Designing a minibinder against a Streptomyces ArsR/SmtB regulator

The target was a Streptomyces transcription factor of the ArsR/SmtB family, a group of bacterial DNA-binding regulators. The sequence used may represent just one domain of the protein.

Target sequence: MFKTLGDPVRLQLLMQLAERSGAEAAVHELADVGVSLATVSHHLKRLRCIGLIESRRDGRLIYYRLGVGVRAALMQILHQRSQVNVQ

The binder was a helical miniprotein of 92 residues.

Starting binder sequence: ENVVEKALKKIKKIFKGDSEMKDIVKEMQDLFKDLKKLIKKKGFSSKKKRKVELSILKVFKRIFKNYLKKKGDKKKAKKVVKIFRKYIKKVQ

Here is the predicted structure of the unmutated complex.
Amino acid sequence: MFKTLGDPVRLQLLMQLAERSGAEAAVHELADVGVSLATVSHHLKRLRCIGLIESRRDGRLIYYRLGVGVRAALMQILHQRSQVNVQ
Amino acid sequence: ENVVEKALKKIKKIFKGDSEMKDIVKEMQDLFKDLKKLIKKKGFSSKKKRKVELSILKVFKRIFKNYLKKKGDKKKAKKVVKIFRKYIKKVQ
């Protein structure tokens, strides 16, 4: 996590969603990004409103996932180490 | 000036007087500022940088297209897609 890069909470949340194998998470599954859960929820709703992430309800929980093509774009930037040097 | 920034500036001009669209464009401009810093820190080759920029342009195209279709503004949706396609071709 690169808080010293001036990373806003929105970018950190997008990157966490991109790194998950299922690319989906409820709010409580996201790592601490240095702000309240209410602030995290606000940013997730904002990201959904503009179309960067999508949501689905499963019982009482709301799960967020990256919109079409967003994960692929972010993964090109993140570049997982295990993928680079496997064999 | 980065091609993603150029595309967003053209989109912003189309939507003068549309406060909701201005908010969406500003959010994307702010997000791209952060992404641009991260991309620069990564030190990607020119080829890799273009591939990343291409992916971002395609995501932004989809977002604006979907938003405008949802509002029933098919004329502006076609105009937006045309602008993004122009910059996508420049990156390819």
């Amino acid at each position: 996590m690169f808080k010293t890069l001036g990373d806003p909470v929105r970018l950190q949340l997008l990157m966490q969603l991109a790194e998950r194998s299922g690319a989906e998470a409820a709010v409580h599954e996201l790592a601490d990004v240095g702000v309240s859960l209410a602030t995290v929820s606000h940013h997730l709703k904002r990201l959904r409103c503009i179309g960067l992430i999508e949501s689905r309800r499963d019982g009482r929980l709301i799960y967020y996932r990256l919109g079409v093509g967003v994960r692929a774009a972010l993964m090109q930037i993140l570049h997982q180490r295990s993928q680079v040097n496997v064999q | 000036e980065n091609v993603v920034e150029k595309a967003l500036k053209k989109i912003k001009k189309i939507f003068k007087g549309d406060s909701e669209m201005k908010d969406i464009v500003k959010e994307m401009q702010d997000l791209f500022k952060d992404l641009k810093k991260l991309i620069k820190k990564k030190g990607f080759s020119s080829k890799k940088k273009r591939k990343v920029e291409l992916s971002i342009l395609k995501v932004f195209k989809r977002i604006f297209k979907n938003y405008l279709k949802k509002k029933g503004d098919k004329k502006k949706a076609k105009k937006v897609v045309k602008i993004f396609r122009k910059y996508i071709k420049k990156v390819q």

The site on the target was mostly helical. It combined hydrophobic residues such as L11, L14, I50, L52 and I77 with the charged R10 and R46, the polar Q76 and a loop around V68. In the starting design, the binder's second helix ran from E27, paired with those arginines, to L38 and I39, which lay against the target's I77. Its third helix stretched past the target's Q76, A73 and V68 to L52.

All structures and binding effects described here were predicted by computer, not measured in a laboratory. Each mutation was made in the binder, and each mutant was built from and compared with the best design so far.

N2→S left the modelled interface essentially unchanged and was not kept. Neither asparagine nor serine made a lasting contact with the target from this loop position at the binder's N-terminus.

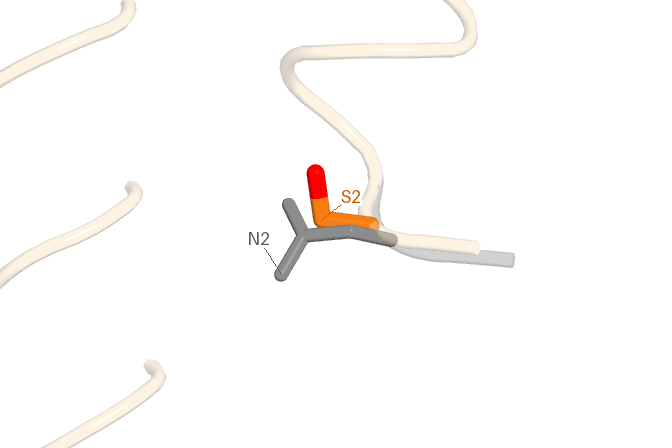
N2→S, with no target residue near enough to draw; close-ups show the old side chain in gray, the new one in orange and target residues in blue. These views use one predicted model apiece and draw its polar contacts as dashes; the description keeps to bonds found in a majority of the models.

D34→Q was predicted to stabilize the complex. The aspartate, in the second helix, had only grazed the target's G6, P8, R10 and L11, whereas glutamine rested against L11. A longer, uncharged side chain plausibly made a better neighbor for a leucine. This mutant became the best design so far.

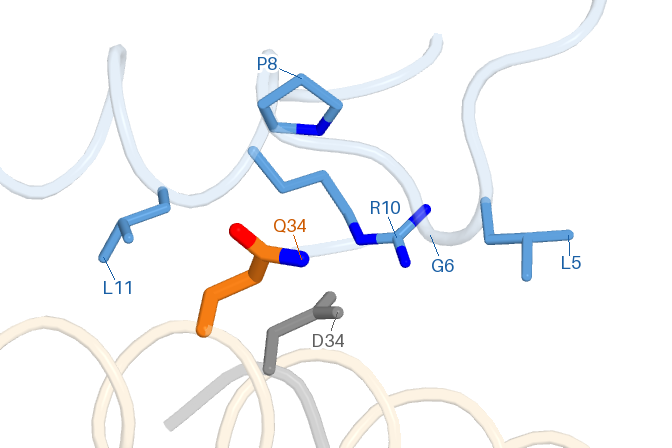
D34→Q with the target's L5, G6, P8, R10 and L11.

For K51→N, in the third helix, the predicted effect was neutral. Lysine and asparagine both just brushed the target's Q76, so little was at stake. Elsewhere the binder's K42 settled against the target's I77, but with no overall gain, K51 stayed.

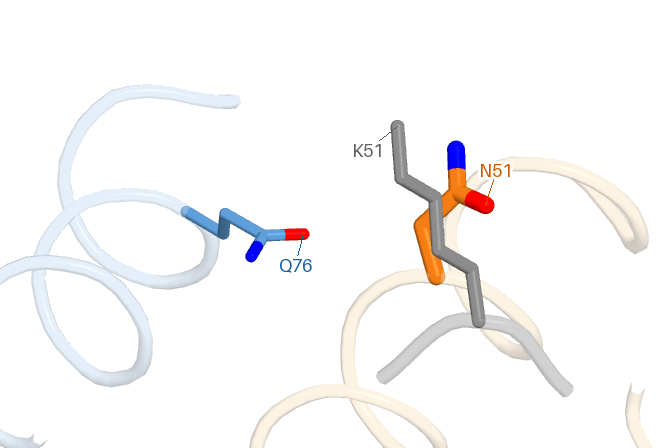
K51→N beside the target's Q76.

With S55→K and R62→N together, the modelled interface deteriorated. The binder's S55 had touched the target's A73 and hydrogen-bonded to Q76; lysine lay against both without that bond. The binder's R62 had leaned on the target's V68 and hydrogen-bonded to its backbone, while the shorter asparagine held on to nothing. The binder's K48 also lost its hold on Q76. Either mutation could have been responsible, and both were dropped.

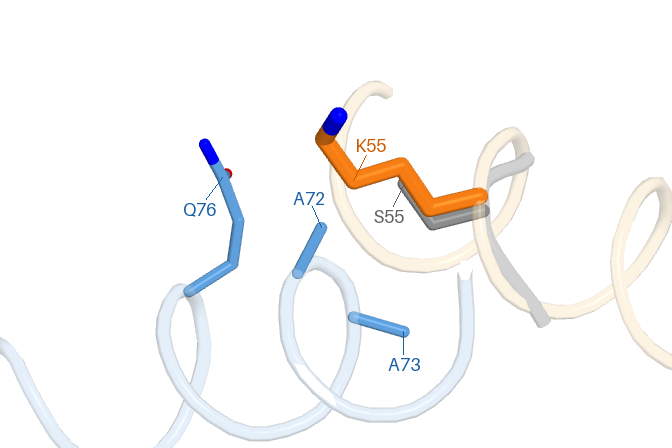
S55→K with the target's A72, A73 and Q76.

The pair D30→G and Q34→E made no appreciable difference to predicted binding. The binder's D30 had no regular partner, and glycine only skimmed the target's D7. At position 34, glutamate lay against the target's D7 and P8 instead of L11, while the binder's L31 gained contact with R10. This looked like an even exchange, and the pair was not adopted.

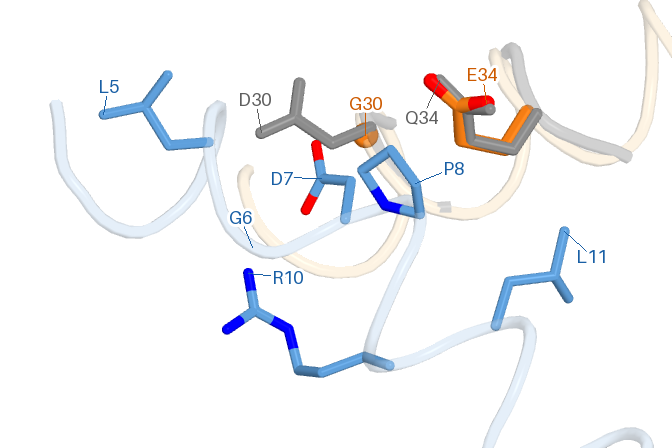
Q34→E and D30→G near the target's D7, P8, R10 and L11.

E27→A was predicted to destabilize the complex severely. In the best design so far, this second-helix glutamate formed a salt bridge with the target's R46 and pressed against R46 and I50. Alanine, with neither the charge nor the reach, made only a glancing contact with the target's R10. The binder's K48 lost its contacts with Q76 too. The size of the loss suggested that E27 anchored the binder to the target's basic patch, and it was retained.

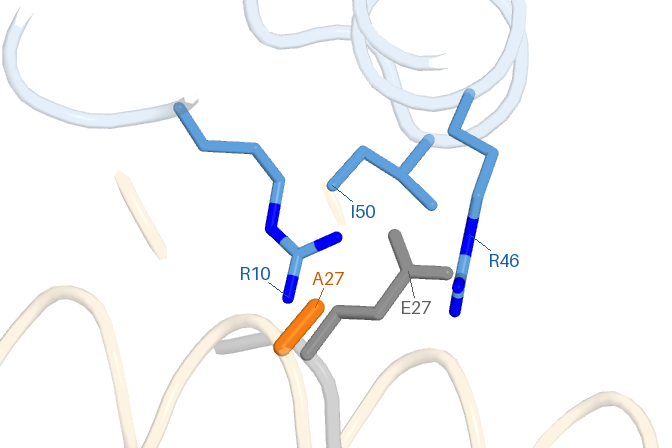
E27→A with the target's R10, R46 and I50.

Combining Q34→F with K42→L had a strongly negative predicted effect. Beforehand, the binder's Q34 had rested on the target's L11, and K42 had lain just within reach of I77 and L78. The mutant could not be placed on the target with any confidence, leaving no new contacts to interpret. A rigid aromatic ring might have been too bulky at position 34, but this pair alone could not assign the blame. It was discarded.

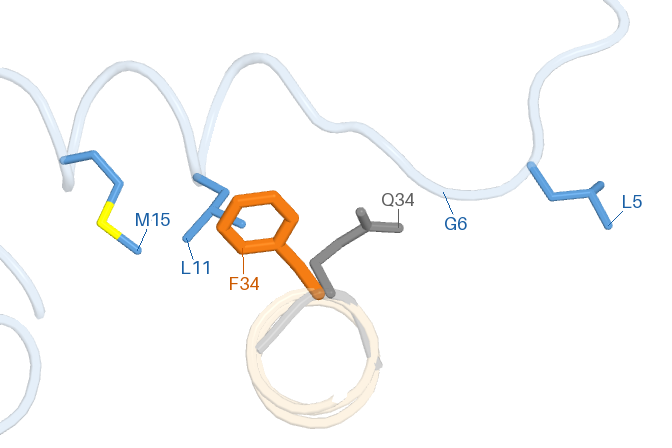
Q34→F, with the mutant laid onto the earlier design's pose, near the target's L5, G6, L11 and M15.

When K42→L was paired with K74→Y, the modelled interface improved. In place of lysine's marginal contacts, L42 lay against the target's R81 and made a backbone hydrogen bond with Q80. Leucine can nestle against an arginine's hydrocarbon stem without the charge repulsion a lysine would bring. Position 74, in the binder's fourth helix, stayed clear of the target as either residue. The gain came even though the binder's Q34 let go of L11 and K48 let go of Q76.

The contacts pointed toward L42, although a contribution from Y74 could not be excluded. The result also made F34 the likelier culprit in the previous mutant. Both K42→L and K74→Y were carried forward.

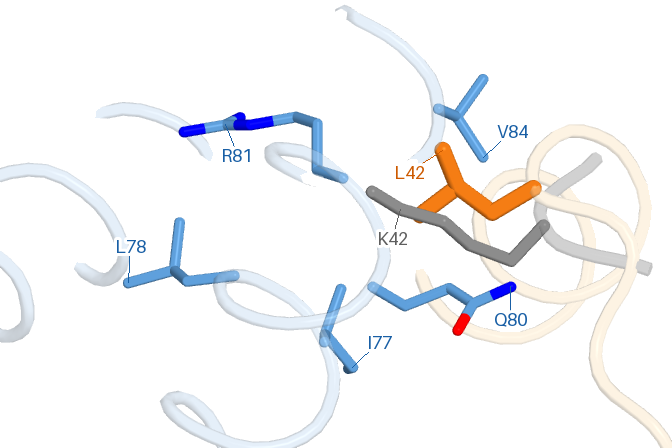
K42→L with the target's I77, L78, Q80, R81 and V84.

The modelled interface deteriorated sharply with V59→F and R62→S. The binder's V59 had sat against the target's G69 and V70, and phenylalanine extended that contact to L52 and G67. Serine, however, gave up all of R62's hold on the target's V68. The binder's M28 and I63 also came away from the target's I50 and L52, respectively, and its V52 lost a backbone hydrogen bond with Q76. The ring may have wedged the surfaces apart, adding to the loss of the arginine, but the two effects were not separable. Neither mutation was kept.

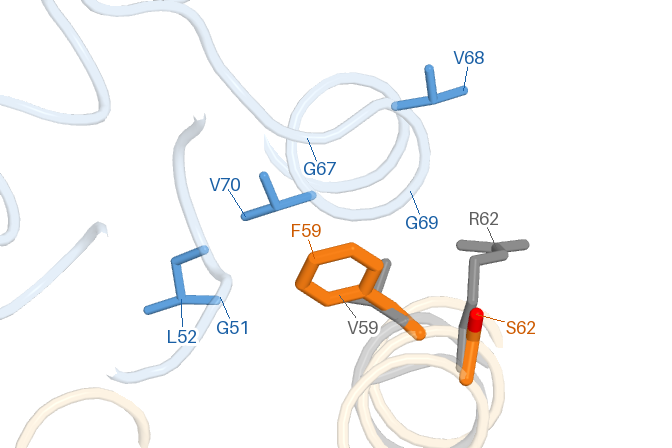
V59→F and R62→S with the target's L52, G67, V68, G69 and V70.

The predicted effect of I56→V was negative, so isoleucine stayed. Neither residue at this third-helix position was in sustained contact with the target, and direct contacts did not explain the result. The binder's M28 did lose touch with the target's I50, perhaps because removing a methyl group altered how the binder's own helices fitted together.

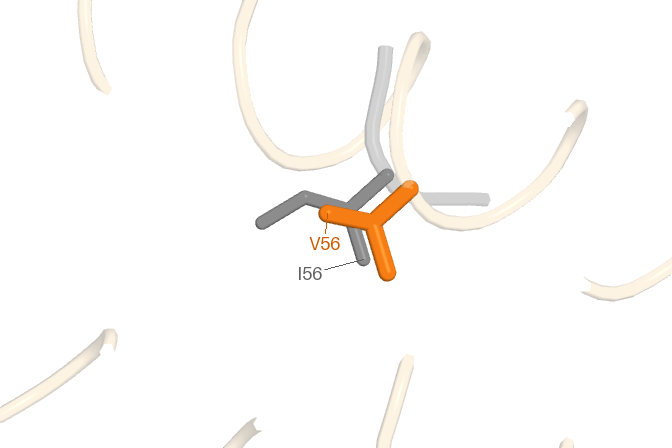
I56→V, with no target residue close enough to be shown.

F44→M was predicted neither to stabilize nor to destabilize the complex. In the loop between the second and third helices, phenylalanine had covered the target's I77 and Q80. Methionine did the same and also reached Q76, and the binder's L42 added contact with Q80. In return, the binder's V52 and S55 lost their hydrogen bonds with Q76. Either hydrophobic side chain seemed to serve, and F44 remained.

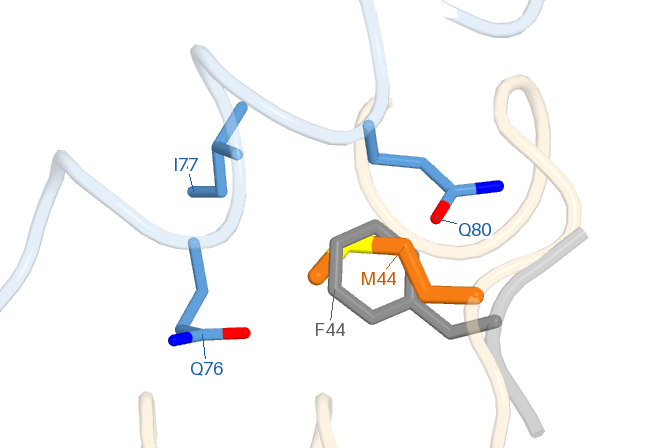
F44→M with the target's Q76, I77 and Q80.

R62→F was predicted to destabilize the complex and was set aside. Phenylalanine still lay against the target's V68, but it could not donate a hydrogen bond to that residue's backbone. Made on its own, this mutation suggested that packing was not enough here. It also fitted the earlier mutants with asparagine and serine, both of which lacked the bond.

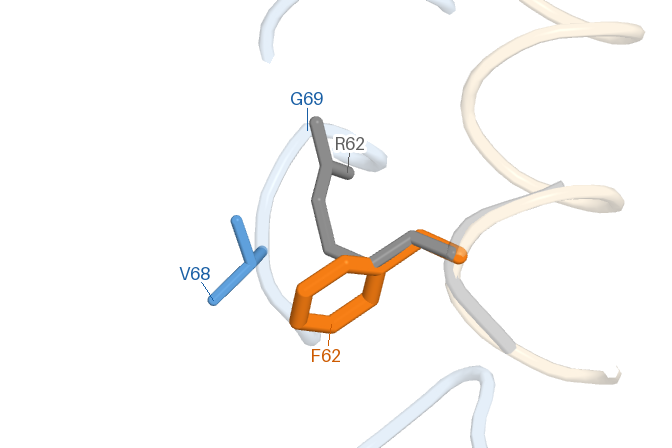
R62→F beside the target's V68 and G69.

With L31→Y, the modelled interface deteriorated. Leucine, in the second helix, had touched the target's L14; tyrosine met R10, L47 and L52 instead, and the binder's L42 picked up contact with Q80. A stiff ring tipped with a polar hydroxyl may have fitted poorly into this largely aliphatic patch, despite its wider reach. L31 was retained.

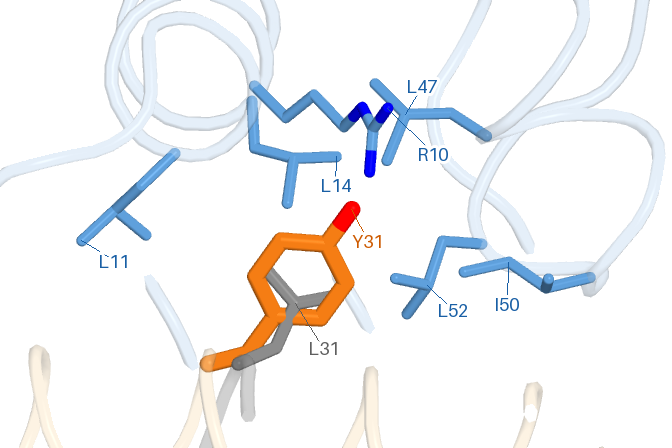
L31→Y among the target's R10, L11, L14, L47, I50 and L52.

M28→W, also in the second helix, had a negative predicted effect and was not adopted. Methionine and tryptophan both lay against the target's I50, so the contacts offered no clear explanation. Possibly the large indole was harder to accommodate than a flexible chain.

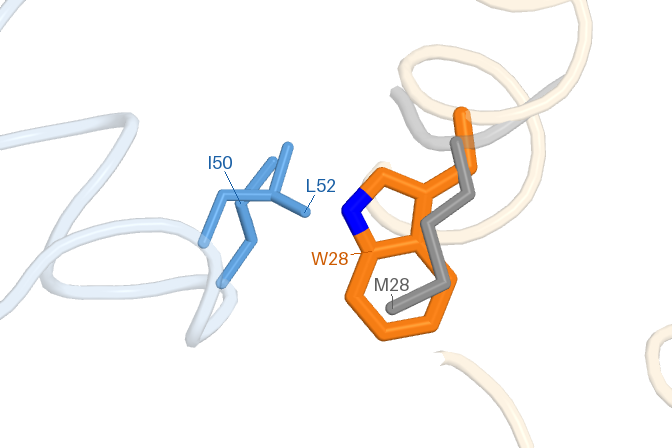
M28→W with the target's I50 and L52.

Y67→K was predicted to stabilize the complex. The tyrosine, in the third helix, had found no consistent partner on the target. Lysine lay against the target's I50 and hydrogen-bonded to the backbone of C49. It appeared well suited to the spot, with a hydrocarbon stem for the isoleucine and an amino group for a carbonyl near the end of a target helix. This mutant became the best design so far.

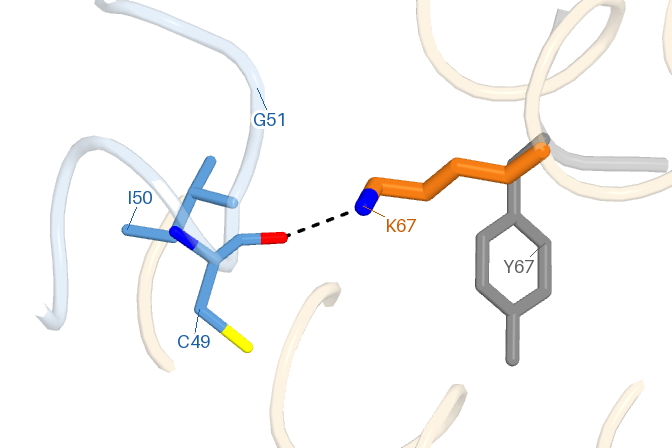
Y67→K with the target's C49, I50 and G51.

L38→E together with S55→K left the modelled interface about as good as before. Position 38 traded hydrophobic contact with the target's I77 for a salt bridge with R81. K55 lay along the target's A72, A73 and Q76 but lacked serine's hydrogen bond. The binder's Q34 gained a hydrogen bond to the backbone of the target's D7, and F44 reached Q76, while the binder's V52 lost its bond to Q76.

Lysine was thus tolerable at position 55 in this setting, hinting that R62→N had been the costlier half of that earlier pair. With no net gain, L38 and S55 stayed.

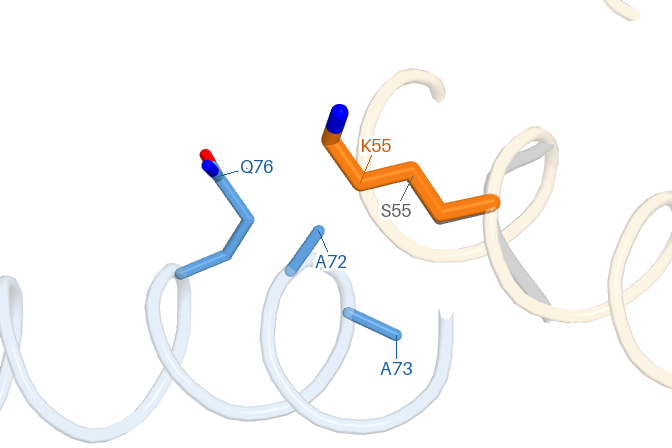
S55→K alongside the target's A72, A73 and Q76.

For V52→Y with I63→M, the predicted effect was negative. At binder position 52, tyrosine kept the backbone hydrogen bond with the target's Q76 but lost valine's packing against Q76 and I77. M63 preserved isoleucine's contacts with the target's G51 and L52 and added I50. Meanwhile the binder's M28 reached the target's L52, and K67 slipped off I50. Poor fit of the ring or crowding around I50 could each have mattered, and neither mutation was kept.

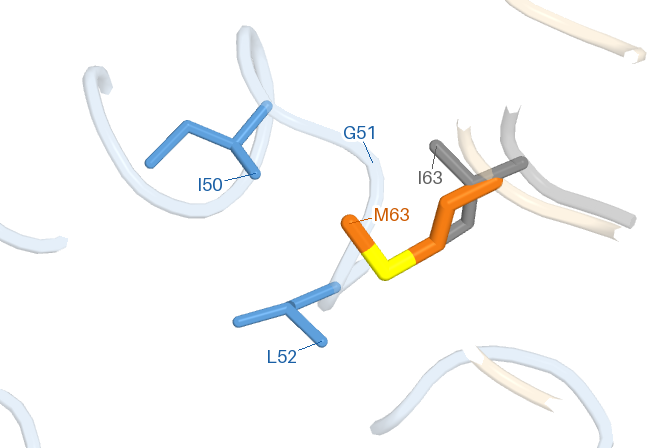
I63→M with the target's I50, G51 and L52.

L31→M had a neutral predicted effect, and leucine stayed. In the best design so far, L31 only brushed its target neighbors, including L14, L47 and L52, while methionine settled against L47 and L52. Tyrosine had reached those same residues and fared worse, which suggested that side-chain shape or polarity mattered more than simply touching them.

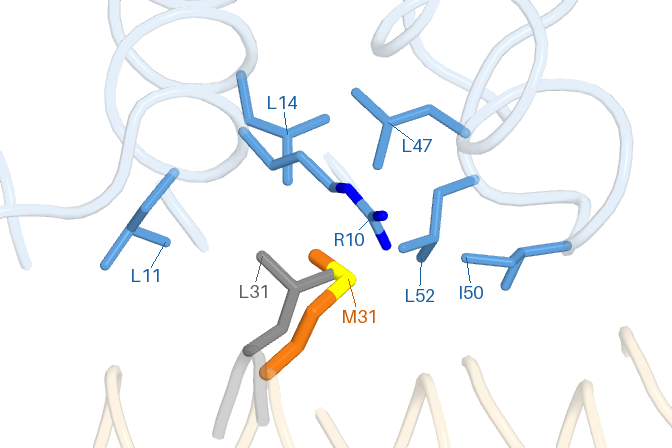
L31→M among the target's R10, L11, L14, L47, I50 and L52.

The best design overall carried D34→Q, K42→L, Y67→K and K74→Y. Its modelled interface was greatly improved over the starting design's and was predicted with confidence, although whether it really binds remains untested.

Final binder sequence: ENVVEKALKKIKKIFKGDSEMKDIVKEMQDLFKQLKKLIKKLGFSSKKKRKVELSILKVFKRIFKNKLKKKGDYKKAKKVVKIFRKYIKKVQ

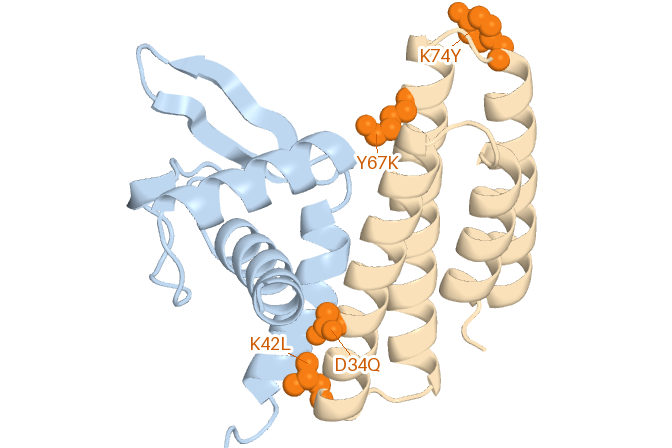
The whole final complex, with the target in pale blue, the binder in pale orange and side chains that differ from the start as orange spheres.

Taken together, the predictions favored a binder that combined hydrophobic packing with well-placed polar side chains. The clearest need was the glutamate at binder position 27, which formed salt bridges with the target's R10 and R46 in the final model. Long hydrogen-bond donors were preferred at 62 and 67, where arginine and lysine reached the target's backbone at V68 and C49. Glutamine was favored over aspartate at 34, though its contact with L11 did not persist.

Between and around those anchors, the binder's I24 and M28 covered the target's I50, while V59 and I63 fitted against the target's loops. The binder's L35, L38, I39, F44 and V52 gathered around the target's I77, with L42 against R81, and K48 and S55 hydrogen-bonded to Q80 and Q76. Several of these positions were never varied alone, so their roles rested mainly on the modelled contacts.

The predictions argued against removing E27 or R62, shortening I56, or putting aromatic rings at 28 and 31. Rings at 34, 52 and 59 were also suspect, although each was tried only alongside another mutation. At these positions the models favored keeping the slimmer side chains, even where a larger one touched more of the target.